# Minibinder design against a Paenibacillus HTH marR-type domain-containing protein

Target sequence: MVRKFVKERDKVEVEGISLPGLLVLQKMCREGKQRLGDLAEELDFTSGAVTGLCDKLEKKALAQRIRSGGDRRSVWLDITPKGKEFVRRNRNVGLHGITLLFADMTEADLADIHRLFKLLIERIGQYSETLNLLAKGNAKPTDEDDNHRQGKYLSY

Starting binder: SSSSSSSSRRRRLLIFAYVAFTFLLALASGSPSLASRGQQLVVEAVEAVDDDDDDAADDLSDRAGELKSSISNEARR

Predicted structure:
Amino acid sequence: MVRKFVKERDKVEVEGISLPGLLVLQKMCREGKQRLGDLAEELDFTSGAVTGLCDKLEKKALAQRIRSGGDRRSVWLDITPKGKEFVRRNRNVGLHGITLLFADMTEADLADIHRLFKLLIERIGQYSETLNLLAKGNAKPTDEDDNHRQGKYLSY
Amino acid sequence: SSSSSSSSRRRRLLIFAYVAFTFLLALASGSPSLASRGQQLVVEAVEAVDDDDDDAADDLSDRAGELKSSISNEARR
Repeated sequence: MVRKFVKERDKVEVEGISLPGLLVLQKMCREGKQRLGDLAEELDFTSGAVTGLCDKLEKKALAQRIRSGGDRRSVWLDITPKGKEFVRRNRNVGLHGITLLFADMTEADLADIHRLFKLLIERIGQYSETLNLLAKGNAKPTDEDDNHRQGKYLSY
Repeated sequence: SSSSSSSSRRRRLLIFAYVAFTFLLALASGSPSLASRGQQLVVEAVEAVDDDDDDAADDLSDRAGELKSSISNEARR
């Protein structure tokens, strides 16, 4: 499943730019210039993958590397005016793709998905806390006073 | 948002479904760090739908795409 999904995503190009490339441009539109090290960490890319992505964006004049003012060792990526226009005219690509993935789902189906995940999230918070308390309780028998405390109630 | 139409609600729910789908992919990858990131996005997406927060939903859509890219990178190893 994951391998098939990855292959289908990799087939998508927007004017010669990959979907991750479009996402980086969108991030710069939203947040401003980005330090390359921060992009690598936040996107979980290797530094080589980030460098390659930045090279492609620069080759198309959609973004440019800059050295911020007084810091020659930091490399930043900033979007160009051409890059901002690229993002604007492709604003619907992400939404259109989402629409296609869920095309057969009604609004009621989507609301059910939301409701069910909300329930699971609430239970997961309780579950991990409960398991941690049980594990701490199980790990704390001292040699003398705690051996009578509880073991008879945790069978089954 | 300024629009009170049901199309805005449907759009937020579509984005939620996308975030949830991406989280399921992160779980299937076997990476605990990707799964943790996906869980956090789903929690935030629940709140964005509950609060009718279109700006938060749009931000989450972008961040889910970033997580999906990270899942793809993990799978290529």

All structures and binding effects described here are computed predictions, not measurements.

## 1. S6L and R37E

In the binder's first helix, S6 has no stable target contact. In the second, R37 hydrogen-bonds to the backbone of target E42. The predicted effect is neutral, and the starting design remains the current lead. The mutant cannot be placed reliably, so its contacts are unknown.

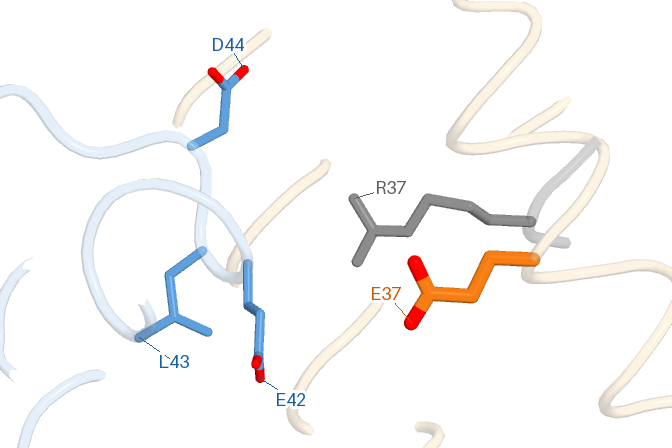
R37E near target E42, L43 and D44, with the old side chain gray, the new one orange and target residues blue. Only one of the repeated predictions is pictured each time, with dashes for its possible hydrogen bonds; the text goes by what most predictions agree on, which may be fewer bonds.

## 2. F21P and L25I

Both lie in helix 1, where F21 rests against target F5 and L25 grazes target V2 and F5. The predicted effect is negative. No dependable binding arrangement emerges, but proline may disrupt the helix as well as remove an aromatic contact.

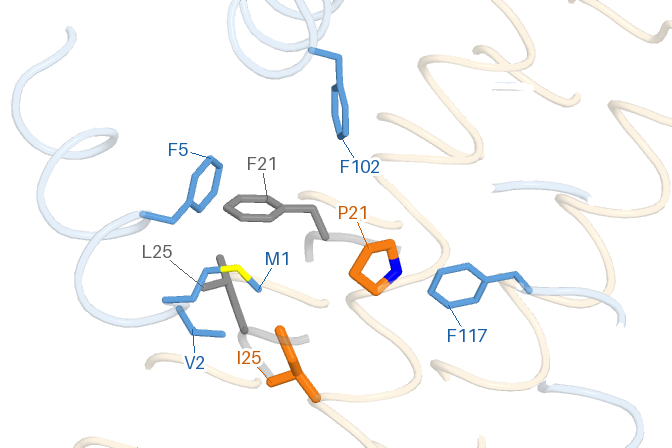
F21P and L25I with target M1, V2, F5, F102 and F117.

## 3. L13F and G65Y

L13 sits against target L110, A111 and H114, while G65, in helix 3, skims target L23. This pair has a negative predicted effect. The mutant's position on the target is uncertain, leaving no contacts to explain the loss.

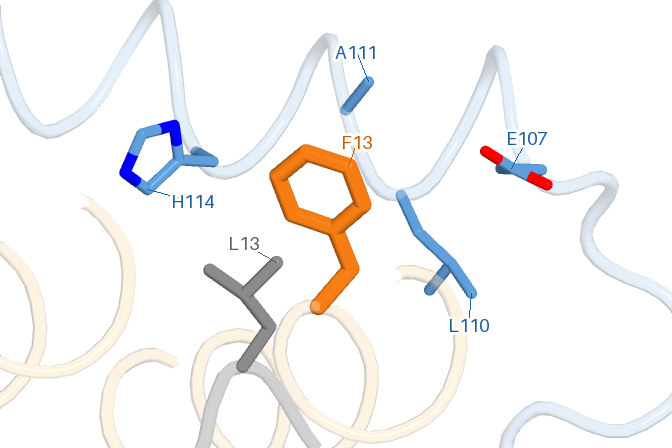
L13F with target E107, L110, A111 and H114.

## 4. G65W and K68E

G65 and K68 only brush target L23 and R9, respectively. Here the predicted effect is positive, and the mutant becomes the current lead. W65 covers target L22, L23 and Q26, while E68 meets target F5 and forms a salt bridge with R9. Added nonpolar burial and complementary charge are both plausible causes.

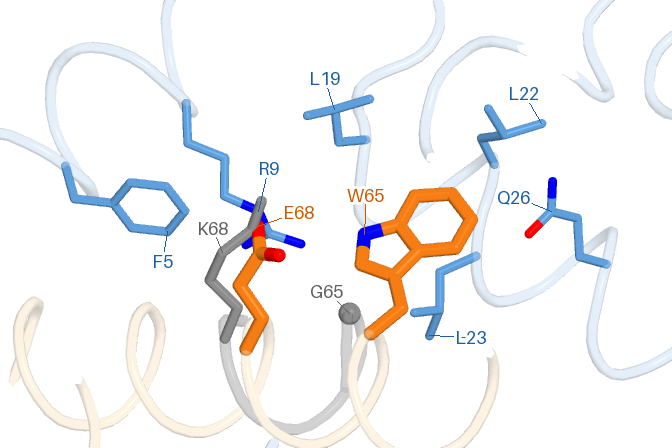
G65W and K68E with target F5, R9, L19, L22, L23 and Q26.

## 5. A28E, V42A and S70A

A28 grazes target V2, V42 contacts target I121, and S70 hydrogen-bonds to target D44 and the L43 backbone. The predicted effect is positive, so all three swaps are kept. E28 hydrogen-bonds to the backbone of target M1 and V2, A42 makes only faint contact, and A70 lies against target L43. Anchoring the target's N-terminus may outweigh the lost bonds, though no swap is tested alone.

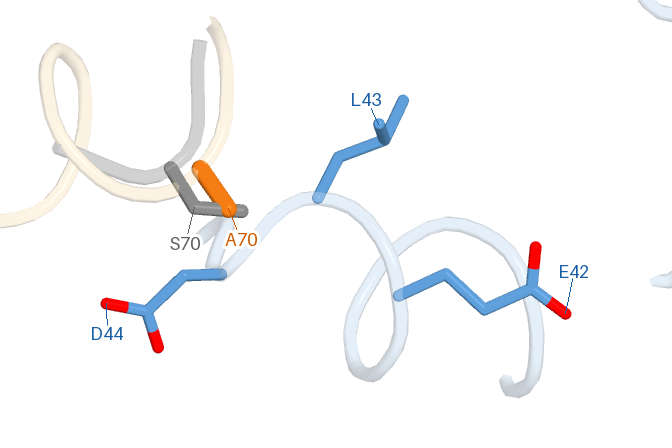
S70A with target E42, L43 and D44.

## 6. S69T and E74H

S69 lightly touches target R9, P20, L23 and L43, and E74 sits near the like-charged target D44. Another positive predicted effect makes this mutant the current lead. T69 settles against target P20, L23 and L43, while H74 hardly reaches D44. The added methyl group may improve the fit, and losing the acid probably eases repulsion.

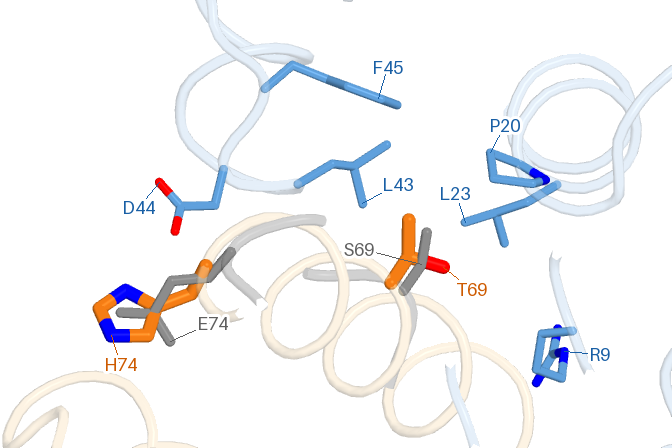
S69T and E74H with target R9, P20, L23, L43, D44 and F45.

## 7. D62E and A75V

D62 forms a salt bridge with target R30, and A75 skims target V2 and R3. The prediction is essentially unchanged, and neither swap is kept. E62 preserves the bridge. V75 contacts target V2, R3 and V6, but binder I71 loses V2, suggesting an even trade.

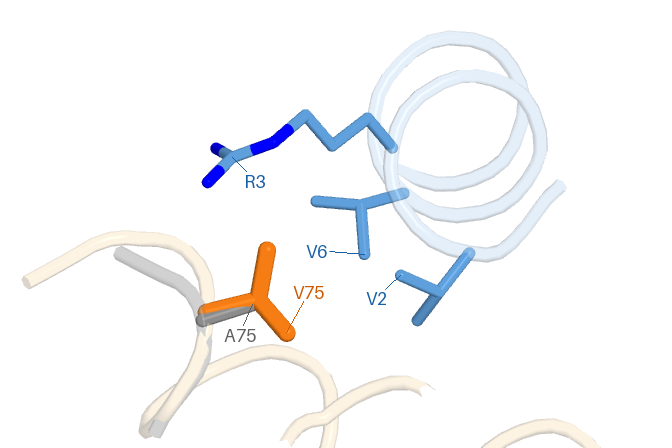
A75V with target V2, R3 and V6.

## 8. A20Y and A75V

A20 lies against target F117, and A75 again has only slight contact with target V2 and R3. The predicted effect is neutral, so the current lead stands. Y20 spans target I113 and F117, and V75 meets target V2 and V6. Binder I71 again loses V2, which may offset the gains.

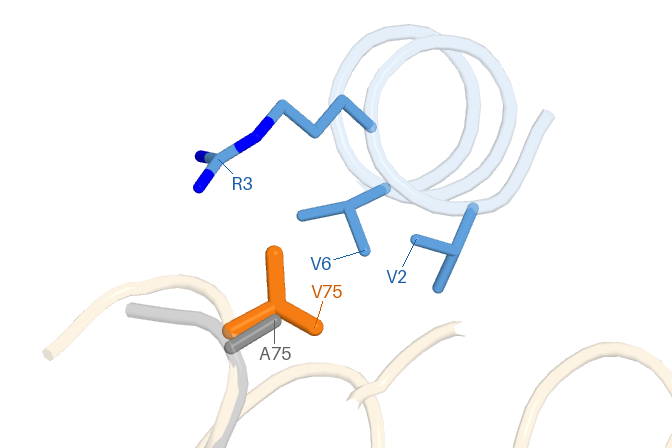
A75V beside target V2, R3 and V6.

## 9. A20Y, S61G and S72A

A20 touches target F117, S61 has no lasting contact, and S72 touches target V6. Together these have no clear predicted effect and are dropped. Y20 adds target I113, G61 grazes target L95, and A72 lies against target R9. Binder F21 loses target M1, so contacts may simply be redistributed.

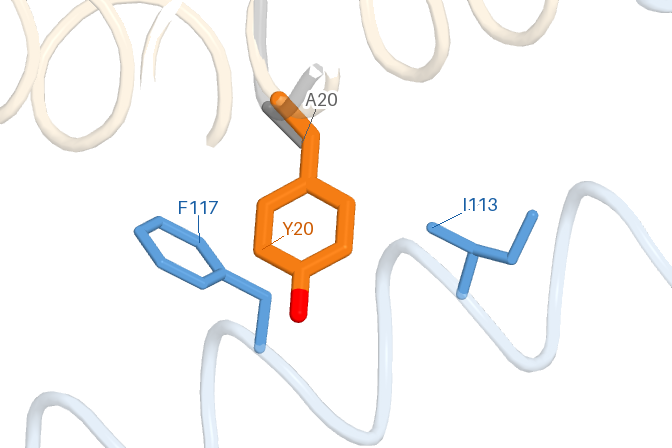
A20Y with target I113 and F117.

## 10. A20Y and V43E

A20 contacts target F117, and V43, in helix 2, contacts target I121. The mutant is predicted to be level with the current lead, which stays. Y20 again reaches target I113, while E43 makes only glancing contact. Three neutral mutants containing Y20 suggest that a ring fits here but adds little.

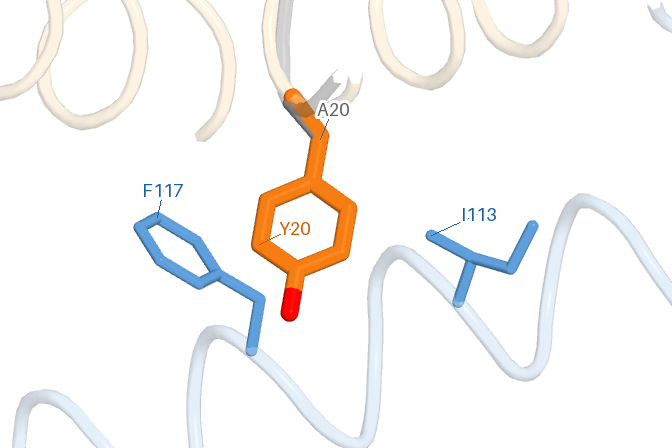
A20Y beside target I113 and F117.

## 11. V46T and A75Y

V46 rests against target K118, and A75 brushes target V2 and R3. The predicted effect is negligible, and both swaps are set aside. T46 keeps the K118 contact, and Y75 covers target V2, R3 and V6. As with valine, extra bulk at 75 seems to bring no net benefit.

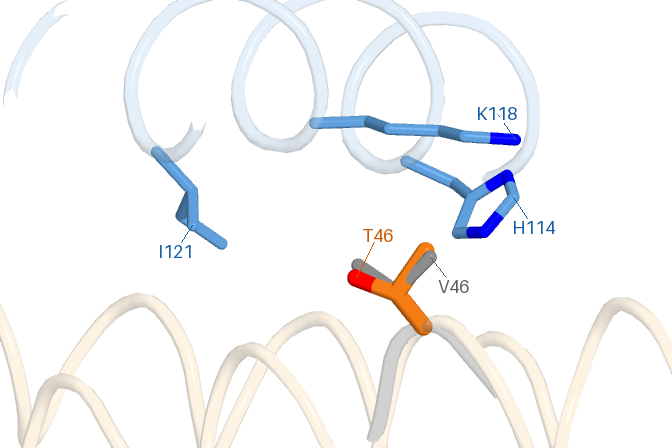
V46T with target H114, K118 and I121.

## 12. A17H and F21H

A17 faces target F102, and F21 contacts target M1, F5 and L101. The predicted effect of these swaps is negative. H17 touches target F102, M105, L110 and I113, while H21 trades its former partners for F102. Polar rings probably suit this largely hydrophobic surface poorly.

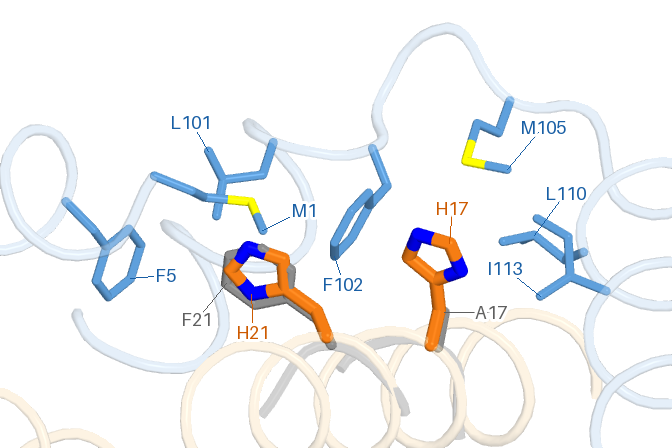
A17H and F21H with target M1, F5, L101, F102, M105, L110 and I113.

## 13. D62S and E68N

D62 and E68 form salt bridges with target R30 and R9, respectively. The predicted effect is neutral, leaving the current lead in place. Both bridges vanish, though S62 still touches R30 and N68 still touches target F5. The bridges therefore appear dispensable, which hints that W65 mattered more than E68 in mutant 4.

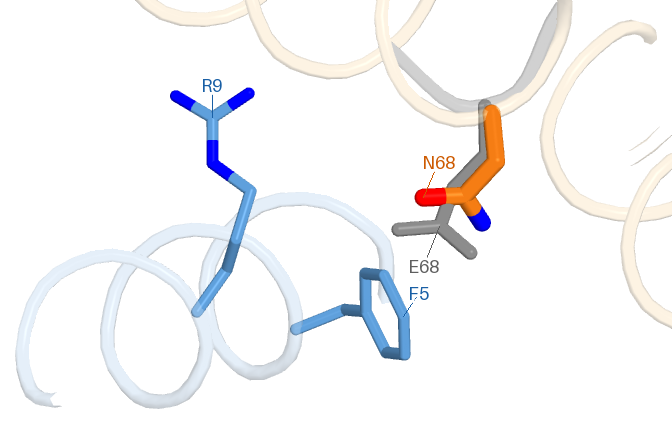
E68N with target F5 and R9.

## 14. L14T and S61G

L14 contacts target F102 and L110, while S61 has no consistent partner. With a positive predicted effect, this mutant becomes the current lead. T14 meets target T99 and F102, G61 skims target L95, and binder Y18 gains L95 and F102. The smaller residues may let the helices seat differently. S61G also appeared in neutral mutant 9, which points toward L14T without isolating it.

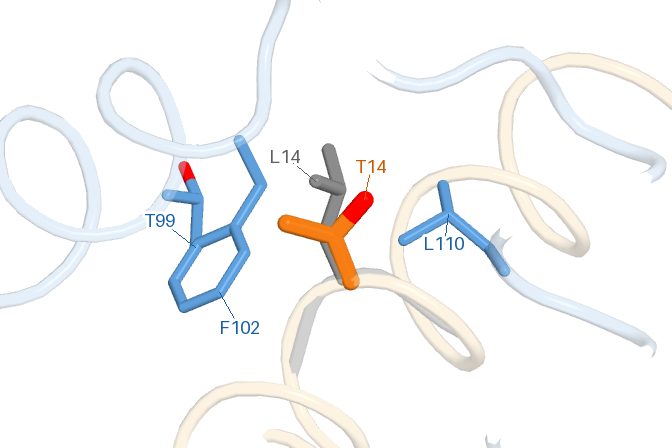
L14T with target T99, F102 and L110.

## 15. T14L, F16A and D62E

T14 touches target T99 and F102, F16 lies against target I113, H114 and F117, and D62 pairs with target R30. The predicted effect is negative. L14 contacts target I98, F102 and L110, and E62 keeps the salt bridge, but A16 has no steady partner. Losing the aromatic ring is a likely cost, and restoring leucine may add to it, since binder Y18 loses target L95.

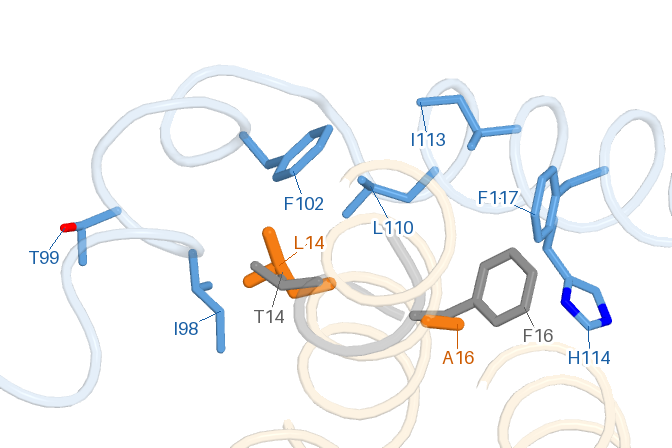
T14L and F16A with target I98, T99, F102, L110, I113, H114 and F117.

## 16. R11L and L24R

R11 grazes target L95, H96 and T99, and L24 grazes target M1. These swaps carry a negative predicted effect. L11 only brushes T99, and R24 finds no stable partner. Binder R10, W65 and E68 also lose contacts, and binder R76 nears the like-charged target R9, suggesting a wider shift in fit.

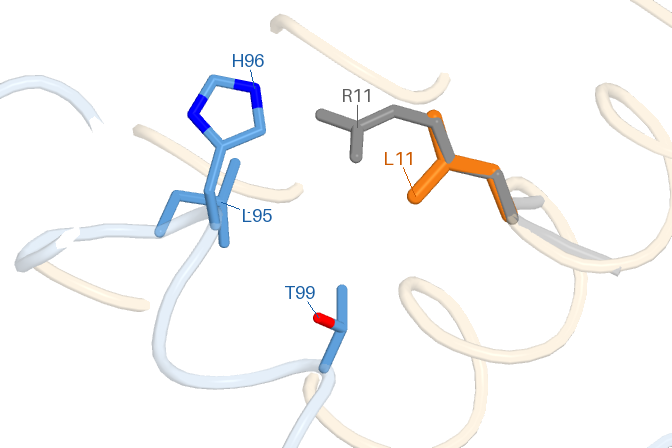
R11L with target L95, H96 and T99.

## Final design and what the target favors

Mutant 14 is the best overall, with a large predicted improvement over the start and a confidently modelled interface. It carries L14T, A28E, V42A, S61G, G65W, K68E, S69T, S70A and E74H.

Final binder: SSSSSSSSRRRRLTIFAYVAFTFLLALESGSPSLASRGQQLAVEAVEAVDDDDDDAADDLGDRAWELETAISNHARR

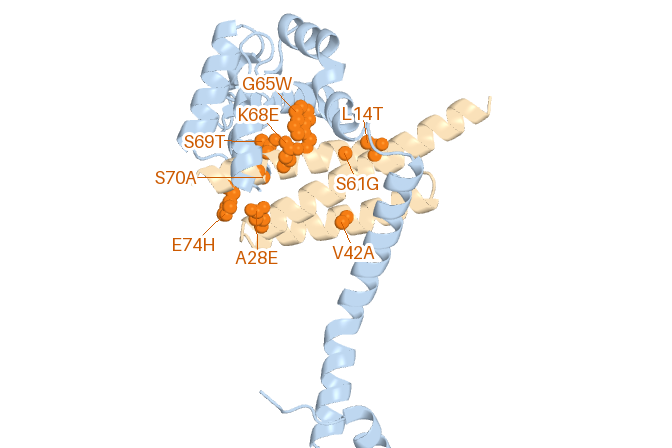
The final complex, with the target pale blue, the binder pale orange and side chains that differ from the start as orange spheres.

The predictions favor a mostly nonpolar face on binder helix 1. L13 and aromatic F16 cover the target stretch from L110 to F117, compact T14 and A17 join Y18 against target F102, and aromatic F21 meets target F5. On helix 3, they favor tryptophan at 65 against target L22, L23 and I98, with small residues at 69 and 70 near target P20 and L43.

Among polar positions, the favored design has glutamate at 28 bonding to the target's N-terminal backbone and no acid at 74, near target D44. Salt bridges from binder 62 and 68 appear optional, and larger residues at 20 and 75 show no clear gain. Although the swaps were tested only in combination, the predictions argue against proline at 21, histidines at 17 and 21, removing the ring at 16, and pairing L13F with G65Y or R11L with L24R.